Edits to an antibody Fv modelled against a VOC domain-containing protein

The target is a VOC domain-containing protein from the Terrabacteria group, possibly a single domain of it.

Target (residues cited without a prefix): MALRTKTHWIGVVLDAPDARDLARFYERLLGWTIYGDEANWVTLAPSKDAGYNLAFQTEPKYQRPVWPAEDGKPQMSMHLDLEVDDLEQAVEHAVQAGAEPAEFQPQQNVRVMLDPAGHPFCLYVDDPPTADK

Starting Fv (heavy chain H: and light chain L:, each numbered sequentially): VH: EVQLVESGGGLVQPGGSLRLSCAASGFSVNDYAIHWVRQAPGKGLEWVGAIWSLVGYTNYADSVKGRFTISADTSKNTAYLQMNSLRAEDTAVYYCARVSEETGRYGWGYWGQGTLVTVSS VL: DIQMTQSPSSLSASVGDRVTITCRASQVIDNYLAWYQQKPGKAPKLLIYAASTLQSGVPSRFSGSGSGTDFTLTISSLQPEDFATYYCQQSLSLPRTFGQGTKVEIK

Here is the predicted structure of the unmutated complex.
């Protein structure tokens, strides 16, 4: 028997040094709508009825994640995967929104990006298995 | 063994052009950003720019923006620094560098030996 | 752009001395700071990254501390091979920027 939720809703919450700053980044990146906007808590969703959201909370002890993981350093633990139509265009858009590409890029059909708070996130295409040599 | 080897330095007149190479071995230039750093004689280190080859992204210091272009050729596993409209203040040893595997973006553990560019009349 | 200011610009010291070099960022960079050693005619060598993590193969007499804007490189007991120029570098944002360097000379 699965957990009973009242509205089948799921939210993902990201820690940040400034919730509003990070929420504005994802608003620019995704084109989603801000529904809650408090100094230390902001929520973002594609629509009121989406059934899911991103939320951002201010963490005074926030430490930027290290990726790839290293012993004794803050790990990313979780990350967003965003499917896009065109990797080059998506990266250009992400950089214009305020992201930076990670130094290490291990996969042909994925671009690892860092948001302004240092969270790694991935842009990817659903490519055929034989995309390159 | 990760290695970076710069080449193509030399003497050039002001307003001239020169292309530097950063030949990589032990890794693919597609997998890691390649950074260019220069050091004028008797001076400190200055970041010039970088290329994320797989990403198709470059970024440049303001001092060289519009004059220098970074590119890569994955078939030769080499990054390039095309320098145009050279000035006397571009005289420097030019290094290429890459992050260490264990450092992420925190530090560059791999450097080439450098190649000298002299811009003089 | 993030400005990095090192102090002192140079110092003279004897073998066995404790040496302290400071680096200040113009804005908060958390722990996105590296320290490099450079000897004449050589490429820089990474000593410390993430403000305080010692690079593999670097002697334990080197240590880094600090967070935010103020950082310190310490050499606990200076050795003959440590006479070099030391640079801090921030890696939080582009452009990457270096301090102006600190030359450590033999007294």
């Amino acid at each position: 028997m699965a957990l009973r939720t009242k509205t089948h809703w799921i939210g993902v919450v990201l820690d940040a040094p400034d919730a509003r700053d990070l929420a504005r980044f994802y608003e620019r990146l995704l084109g989603w709508t801000i529904y809650g906007d408090e100094a230390n808590w902001v929520t973002l969703a594609p629509s009121k009825d989406a059934g899911y959201n991103l939320a951002f909370q201010t963490e005074p002890k926030y430490q930027r994640p290290v990726w790839p993981a290293e012993d004794g350093k803050p790990q990313m633990s979780m990350h967003l995967d965003l499917e896009v139509d065109d990797l080059e265009q998506a990266v250009e858009h992400a950089v214009q929104a305020g992201a930076e590409p990670a130094e290490f890029q291990p996969q042909q059909n994925v671009r690892v990006m860092l948001d302004p708070a240092g969270h790694p996130f991935c842009l990817y295409v659903d490519d055929p298995p034989t995309a390159d040599k | 063994e990760v290695q970076l080897v710069e080449s193509g330095g030399g003497l050039v007149q002001p307003g001239g052009s020169l292309r530097l190479s950063c030949a990589a071995s032990g890794f693919s230039v597609n997998d890691y950003a390649i950074h260019w750093v220069r050091q004028a004689p008797g001076k400190g280190l200055e970041w010039v720019g970088a290329i994320w080859s797989l990403v198709g992204y470059t970024n440049y210091a303001d001092s060289v923006k519009g004059r220098f272009t970074i590119s890569a050729d994955t078939s030769k596993n080499t990054a390039y620094l095309q320098m145009n409209s050279l000035r006397a203040e571009d005289t420097a040893v030019y290094y290429c560098a890459r992050v260490s595997e264990e450092t992420g973006r925190y530090g560059w553990g791999y450097w080439g030996q450098g190649t000298l560019v002299t811009v003089s009349s | 752009d993030i400005q990095m200011t090192q102090s002192p610009s140079s110092l003279s010291a004897s073998v066995g001395d404790r040496v302290t070099i400071t680096c200040r960022a113009s804005q908060v960079i958390d722990n996105y700071l590296a320290w490099y050693q450079q000897k004449p005619g050589k490429a820089p060598k990474l000593l410390i990254y993430a403000a305080s993590t010692l690079q593999s193969g670097v002697p334990s007499r080197f240590s880094g501390s600090g967070s935010g804007t103020d950082f310190t490189l310490t050499i606990s007991s200076l050795q003959p091979e440590d006479f070099a120029t030391y640079y801090c570098q921030q890696s939080l944002s582009l452009p990457r920027t270096f301090g102006q360097g600190t030359k450590v000379e033999i007294k």

All structures and effects described here are computed predictions, and none has been confirmed by experiment.

Y to V at position H:106 with Y to V at position L:32, compared with the starting design, is predicted to enhance affinity. H:Y106 in CDR-H3 packs against V66 and L:Y32 in CDR-L1 against R64, whereas H:V106 has no stable contact and L:V32 only grazes R64. Reduced contact does not explain the gain. The variant becomes the incumbent.

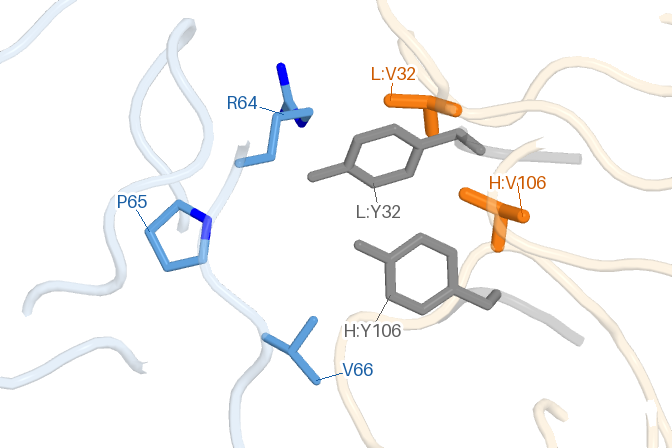
Y to V at L:32 and H:106 near R64, P65 and V66, with old side chains gray, new ones orange and target residues blue. Here and below, any dashes link polar atoms that lie close in one sampled model; the text goes by what most predictions agree on, which may be fewer bonds.

The variant with R to L at position H:105 and L to K at position L:94 is predicted to bind worse than the incumbent. H:R105, which initially paired with E100, has no stable contact in the incumbent, and leucine merely brushes P65 and V66. L:K94 packs on E100 as leucine does, without forming a salt bridge. New backbone hydrogen bonds from H:103 and H:104 to E70 do not compensate, and both edits are dropped.

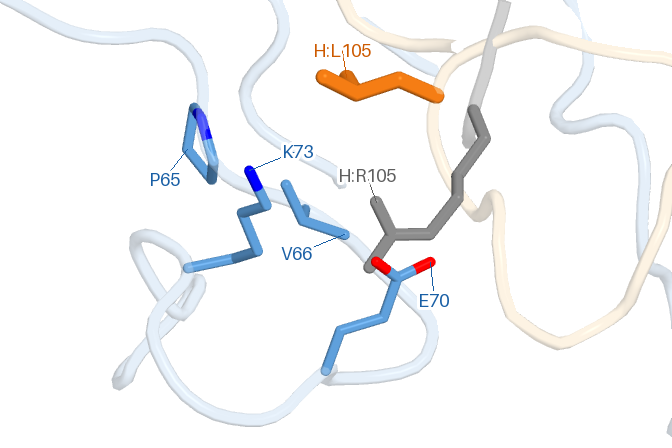
R to L at H:105, with P65, V66, E70 and K73.

Introduced together, Y to R at position H:32, A to S at H:33, Y to I at H:57 and L to I at L:92 are a large predicted setback. The complex cannot be modelled reliably. In the incumbent, H:Y32 packs on F104, H:A33 on E103, and H:Y57 on V95 and P101, while L:L92 is marginal. Removing two aromatic rings from nonpolar partners is a plausible cause, though no edit is isolated.

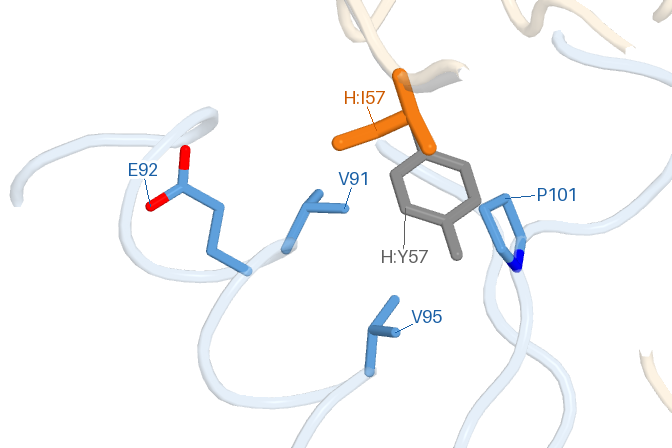
Y to I at H:57, overlaid on the earlier design's pose, with V91, E92, V95 and P101.

D to W at position L:30 with L to K at L:94: a much worse binder in the prediction. No dependable binding geometry emerges. The edits replace the salt-bridge partner of R64 with a bulky ring and again put lysine where leucine packs on E100. Both variants carrying L:K94 fare poorly, which casts suspicion on it without establishing its share.

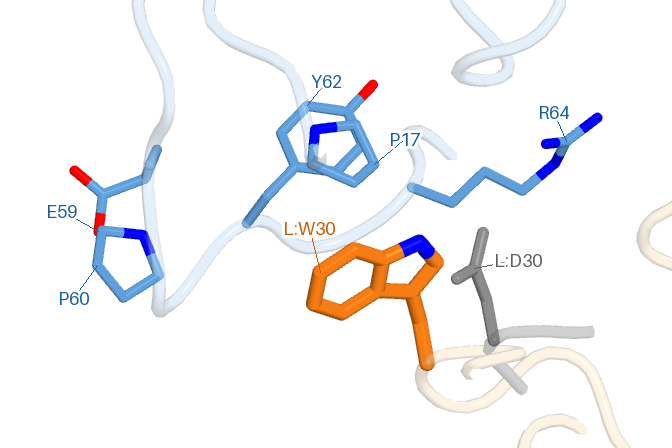
D to W at L:30, with P17, E59, P60, Y62 and R64.

T to Q at position H:103 with T to N at L:53 is predicted to leave affinity about the same. Unlike threonine, H:Q103 reaches the target, packing on P68 and hydrogen bonding to the A69 backbone. L:N53 retains both the hydrogen bond and the packing with K73. The added contacts bring no evident net benefit, and the incumbent stands.

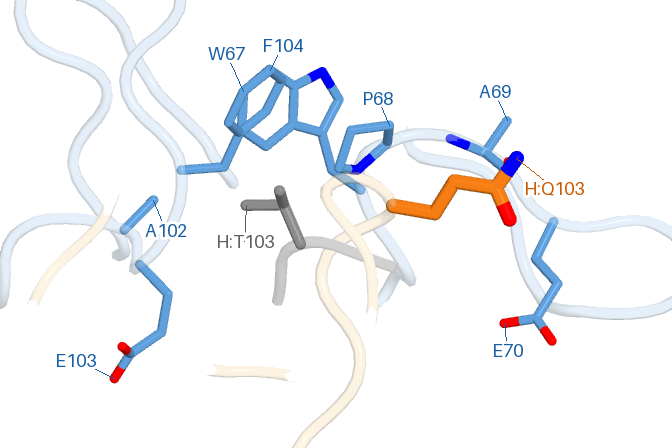
T to Q at H:103, with W67, P68, A69, E70 and A102 to F104.

The variant with A to G at position H:33, V to I at H:55, T to G at H:103 and T to S at L:53 has predicted binding roughly equivalent to the incumbent's. H:G33 loses packing on E103 but keeps their backbone hydrogen bond. H:I55 retains P101, Q105 and R111 but loses V91, H:G103 skims E70, and L:S53 still bonds to K73. H:W52 trades its bond to P101 for packing on E103, and the L:L94 backbone gains a bond to E100. These small shifts may cancel, and none of the edits is kept.

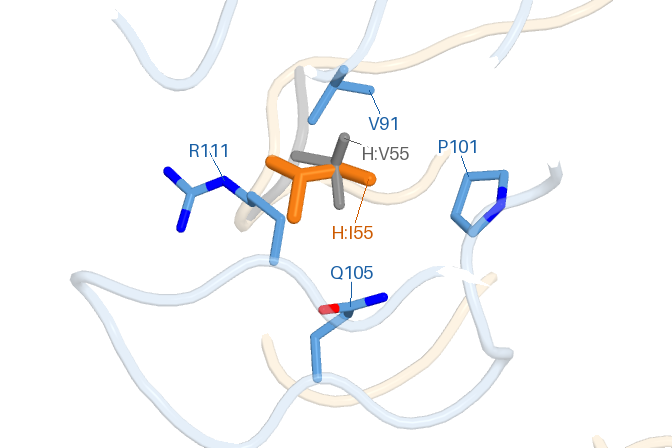
V to I at H:55, with V91, P101, Q105 and R111.

Taken together, D to K at position H:31, Y to V at H:32, N to G at L:31 and R to Q at L:96 are a major setback for predicted binding. The placement of the Fv becomes uncertain. In the incumbent, H:D31 and H:Y32 both pack on F104, L:N31 has no stable contact, and L:R96 in CDR-L3 forms salt bridges with E100 and E103. Neutral glutamine cannot balance those two acids, so the lost charge may matter, as may the lost ring at H:32.

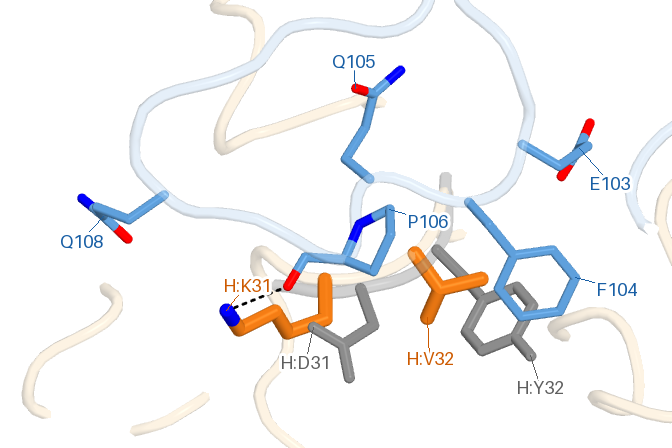
D to K at H:31 and Y to V at H:32, with E103 to P106 and Q108.

D to F at position H:31 with R to W at H:105: a better binder by prediction. H:F31 preserves the packing on F104 and the backbone hydrogen bond to Q105, now with a nonpolar ring. H:W105 replaces an unengaged arginine, packs on W67, P68 and F104, and hydrogen bonds to the P68 backbone. E70 gains a bond from the H:G104 backbone and loses one from L:Y49. The broad indole seems well suited to these ring-shaped partners, although the two edits share the result. This variant becomes the incumbent.

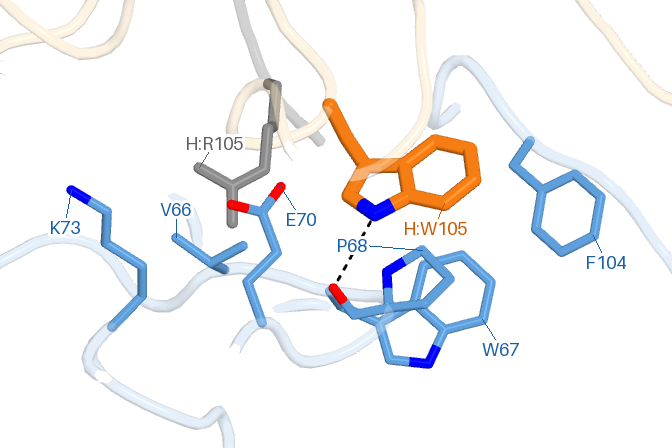
R to W at H:105, with V66, W67, P68, E70, K73 and F104.

Combining F to Y at position H:31, D to S at L:30, Y to H at L:49 and T to Q at L:53 is predicted to enhance affinity over the incumbent. H:Y31 keeps the phenylalanine's contacts and adds packing on P106. Framework residue L:H49 hydrogen bonds to K73, which L:Y49 and L:T53 only graze, while L:Q53 makes no lasting contact. L:S30 gives up the salt bridge to R64, so that pairing appears dispensable and may not explain the earlier result with L:W30. All four edits are carried forward.

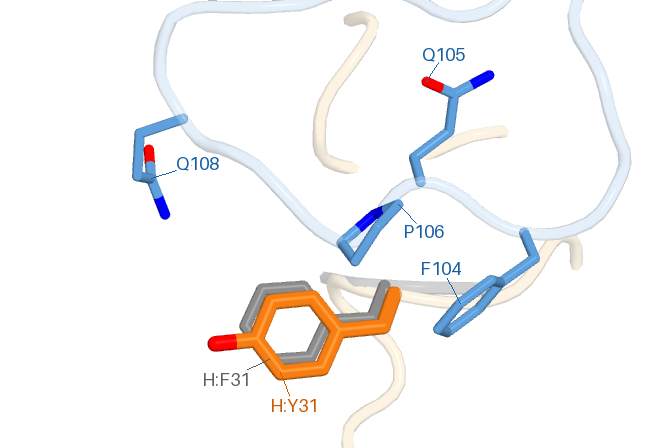
F to Y at H:31, with F104, Q105, P106 and Q108.

The variant with A to R at position H:33 and V to Y at H:99 is expected to bind far worse than the incumbent. No trustworthy complex is obtained. Both original side chains are small and sit against E103. Although arginine complements its charge, two large replacements probably overcrowd the site.

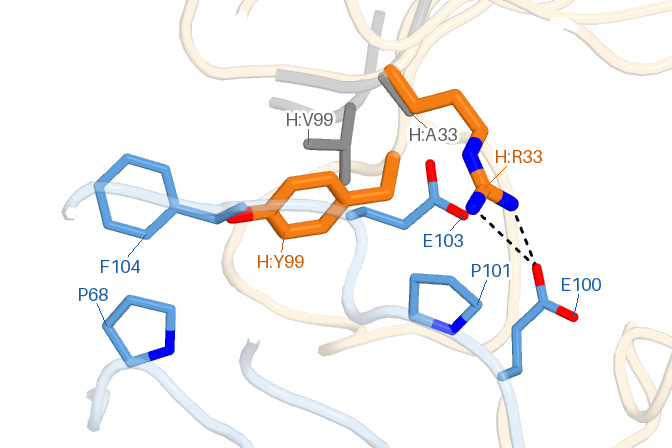
A to R at H:33 and V to Y at H:99, with P68, E100, P101, E103 and F104.

Introduced as a set, V to I at position H:55, E to D at H:102, G to R at H:104 and W to R at H:105 are a large predicted setback. H:I55 again loses V91, a change tolerated earlier. H:D102 loses the backbone bonds to E70 and K73, and H:R104 exchanges a backbone bond to E70 for packing on V66, bringing positive charge near K73. H:R105 bonds to the W67 backbone and packs on A102 and E103, but forfeits the tryptophan's contacts with P68, E70 and F104. The bonds from H:W52 to P101 and L:H49 to K73 also disappear. Disruption of CDR-H3 is the likely cause.

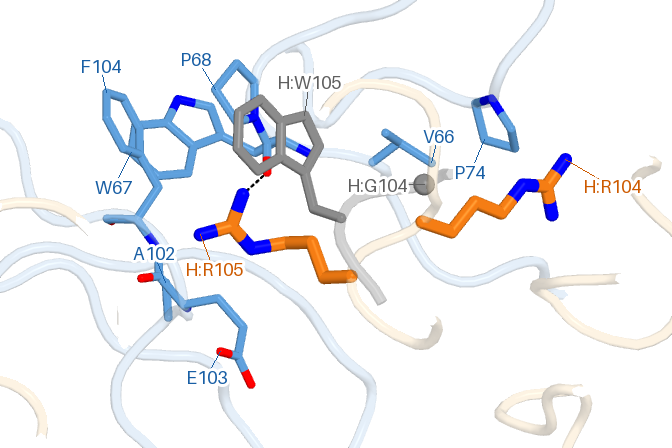
W to R at H:105 and G to R at H:104, with V66 to P68, P74 and A102 to F104.

V to P at position H:99 with L to G at L:92: a much worse predicted binder. The edited residues keep their contacts, H:99 packing on E103 and L:92 lightly meeting E100. However, H:H35 stops packing on E103, and H:W105 loses its packing on W67 while its hydrogen bond moves from the P68 backbone to that of W67. Proline restricts a backbone and glycine loosens it, so altered loop shape may be responsible.

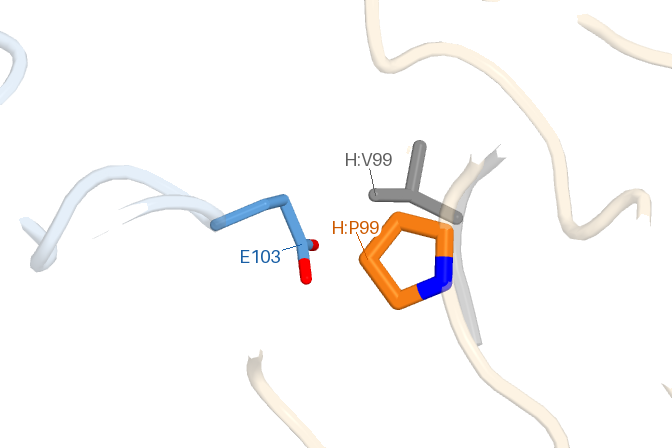
V to P at H:99, with E103.

W to E at position H:105 with H to Q at L:49 is predicted to reduce affinity sharply. Glutamate only brushes V66, abandoning W67, P68, E70 and F104, and H:E102 loses its backbone bonds to E70 and K73. L:Q49 releases K73, although L:Q53 takes over that bond. This partial rescue points to the missing tryptophan as the likelier cause.

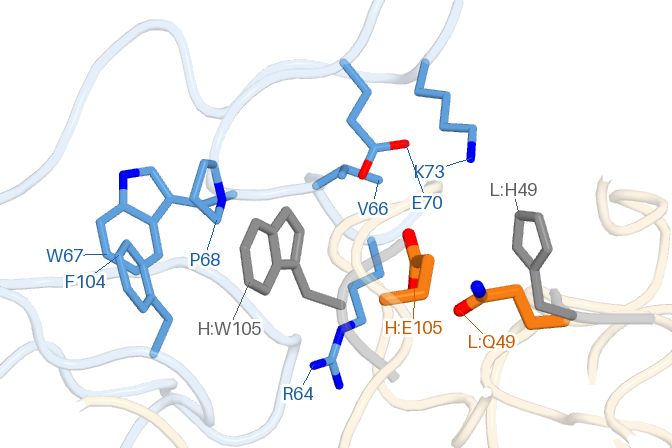
W to E at H:105 and H to Q at L:49, with R64, V66 to P68, E70, K73 and F104.

The variant with W to K at position H:52 and G to E at H:104 is predicted to bind far worse than the incumbent. Its position on the target is unresolved. H:W52 in CDR-H2 packs on P101 and hydrogen bonds to the P101 and A102 backbone, an arrangement that flexible lysine is unlikely to reproduce. H:E104 adds an acid where the glycine backbone bonds to acidic E70. Either could account for the loss.

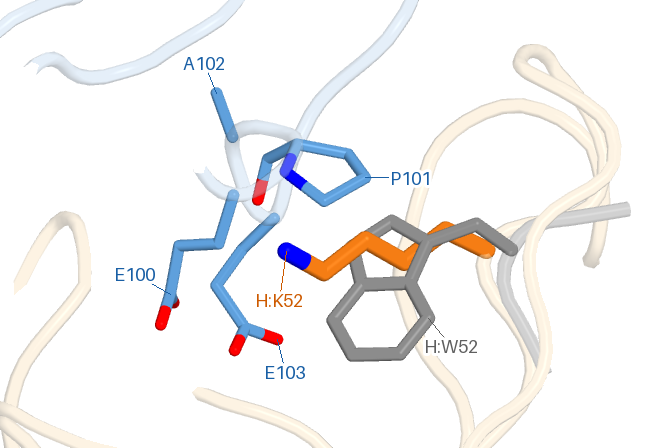
W to K at H:52, overlaid on the earlier design's pose, with E100 to E103.

The best design is therefore the incumbent, carrying H:Y31, H:W105, H:V106, L:S30, L:V32, L:H49 and L:Q53. It has a confidently modelled interface and is predicted to bind far better than the start.

Final Fv: VH: EVQLVESGGGLVQPGGSLRLSCAASGFSVNYYAIHWVRQAPGKGLEWVGAIWSLVGYTNYADSVKGRFTISADTSKNTAYLQMNSLRAEDTAVYYCARVSEETGWVGWGYWGQGTLVTVSS VL: DIQMTQSPSSLSASVGDRVTITCRASQVISNVLAWYQQKPGKAPKLLIHAASQLQSGVPSRFSGSGSGTDFTLTISSLQPEDFATYYCQQSLSLPRTFGQGTKVEIK

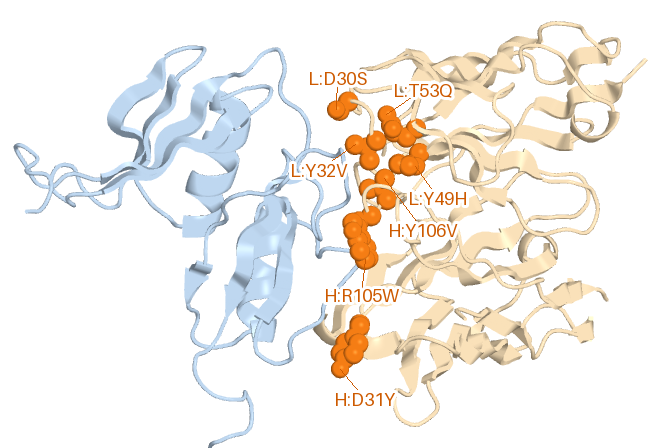
The final complex, with the target pale blue, the binder pale orange and side chains that differ from the start as orange spheres.

The predictions favor a binder that grips the target loop from E100 to Q108 and the neighboring segment from W67 to K73. Aromatic side chains supply much of the packing: H:Y31 and H:Y32 on F104, H:W52 and H:Y57 on P101, and H:W105 across W67, P68 and F104. Aliphatic H:L54 and H:V55 cover Q105, Q108 and R111. E103 appears to need compact neighbors at H:33 and H:99, a hydrogen bond from H:H35 and the positive charge of L:R96, which also serves E100. E70 is held by the CDR-H3 backbone and K73 by a polar partner such as L:H49, whereas contact with R64 and V66 seems expendable. Although these edits are assessed only in combination, the predictions argue against replacing the aromatics at H:32, H:52, H:57 or H:105, crowding E103, neutralizing L:96, or introducing proline at H:99, charge at H:104 or lysine at L:94.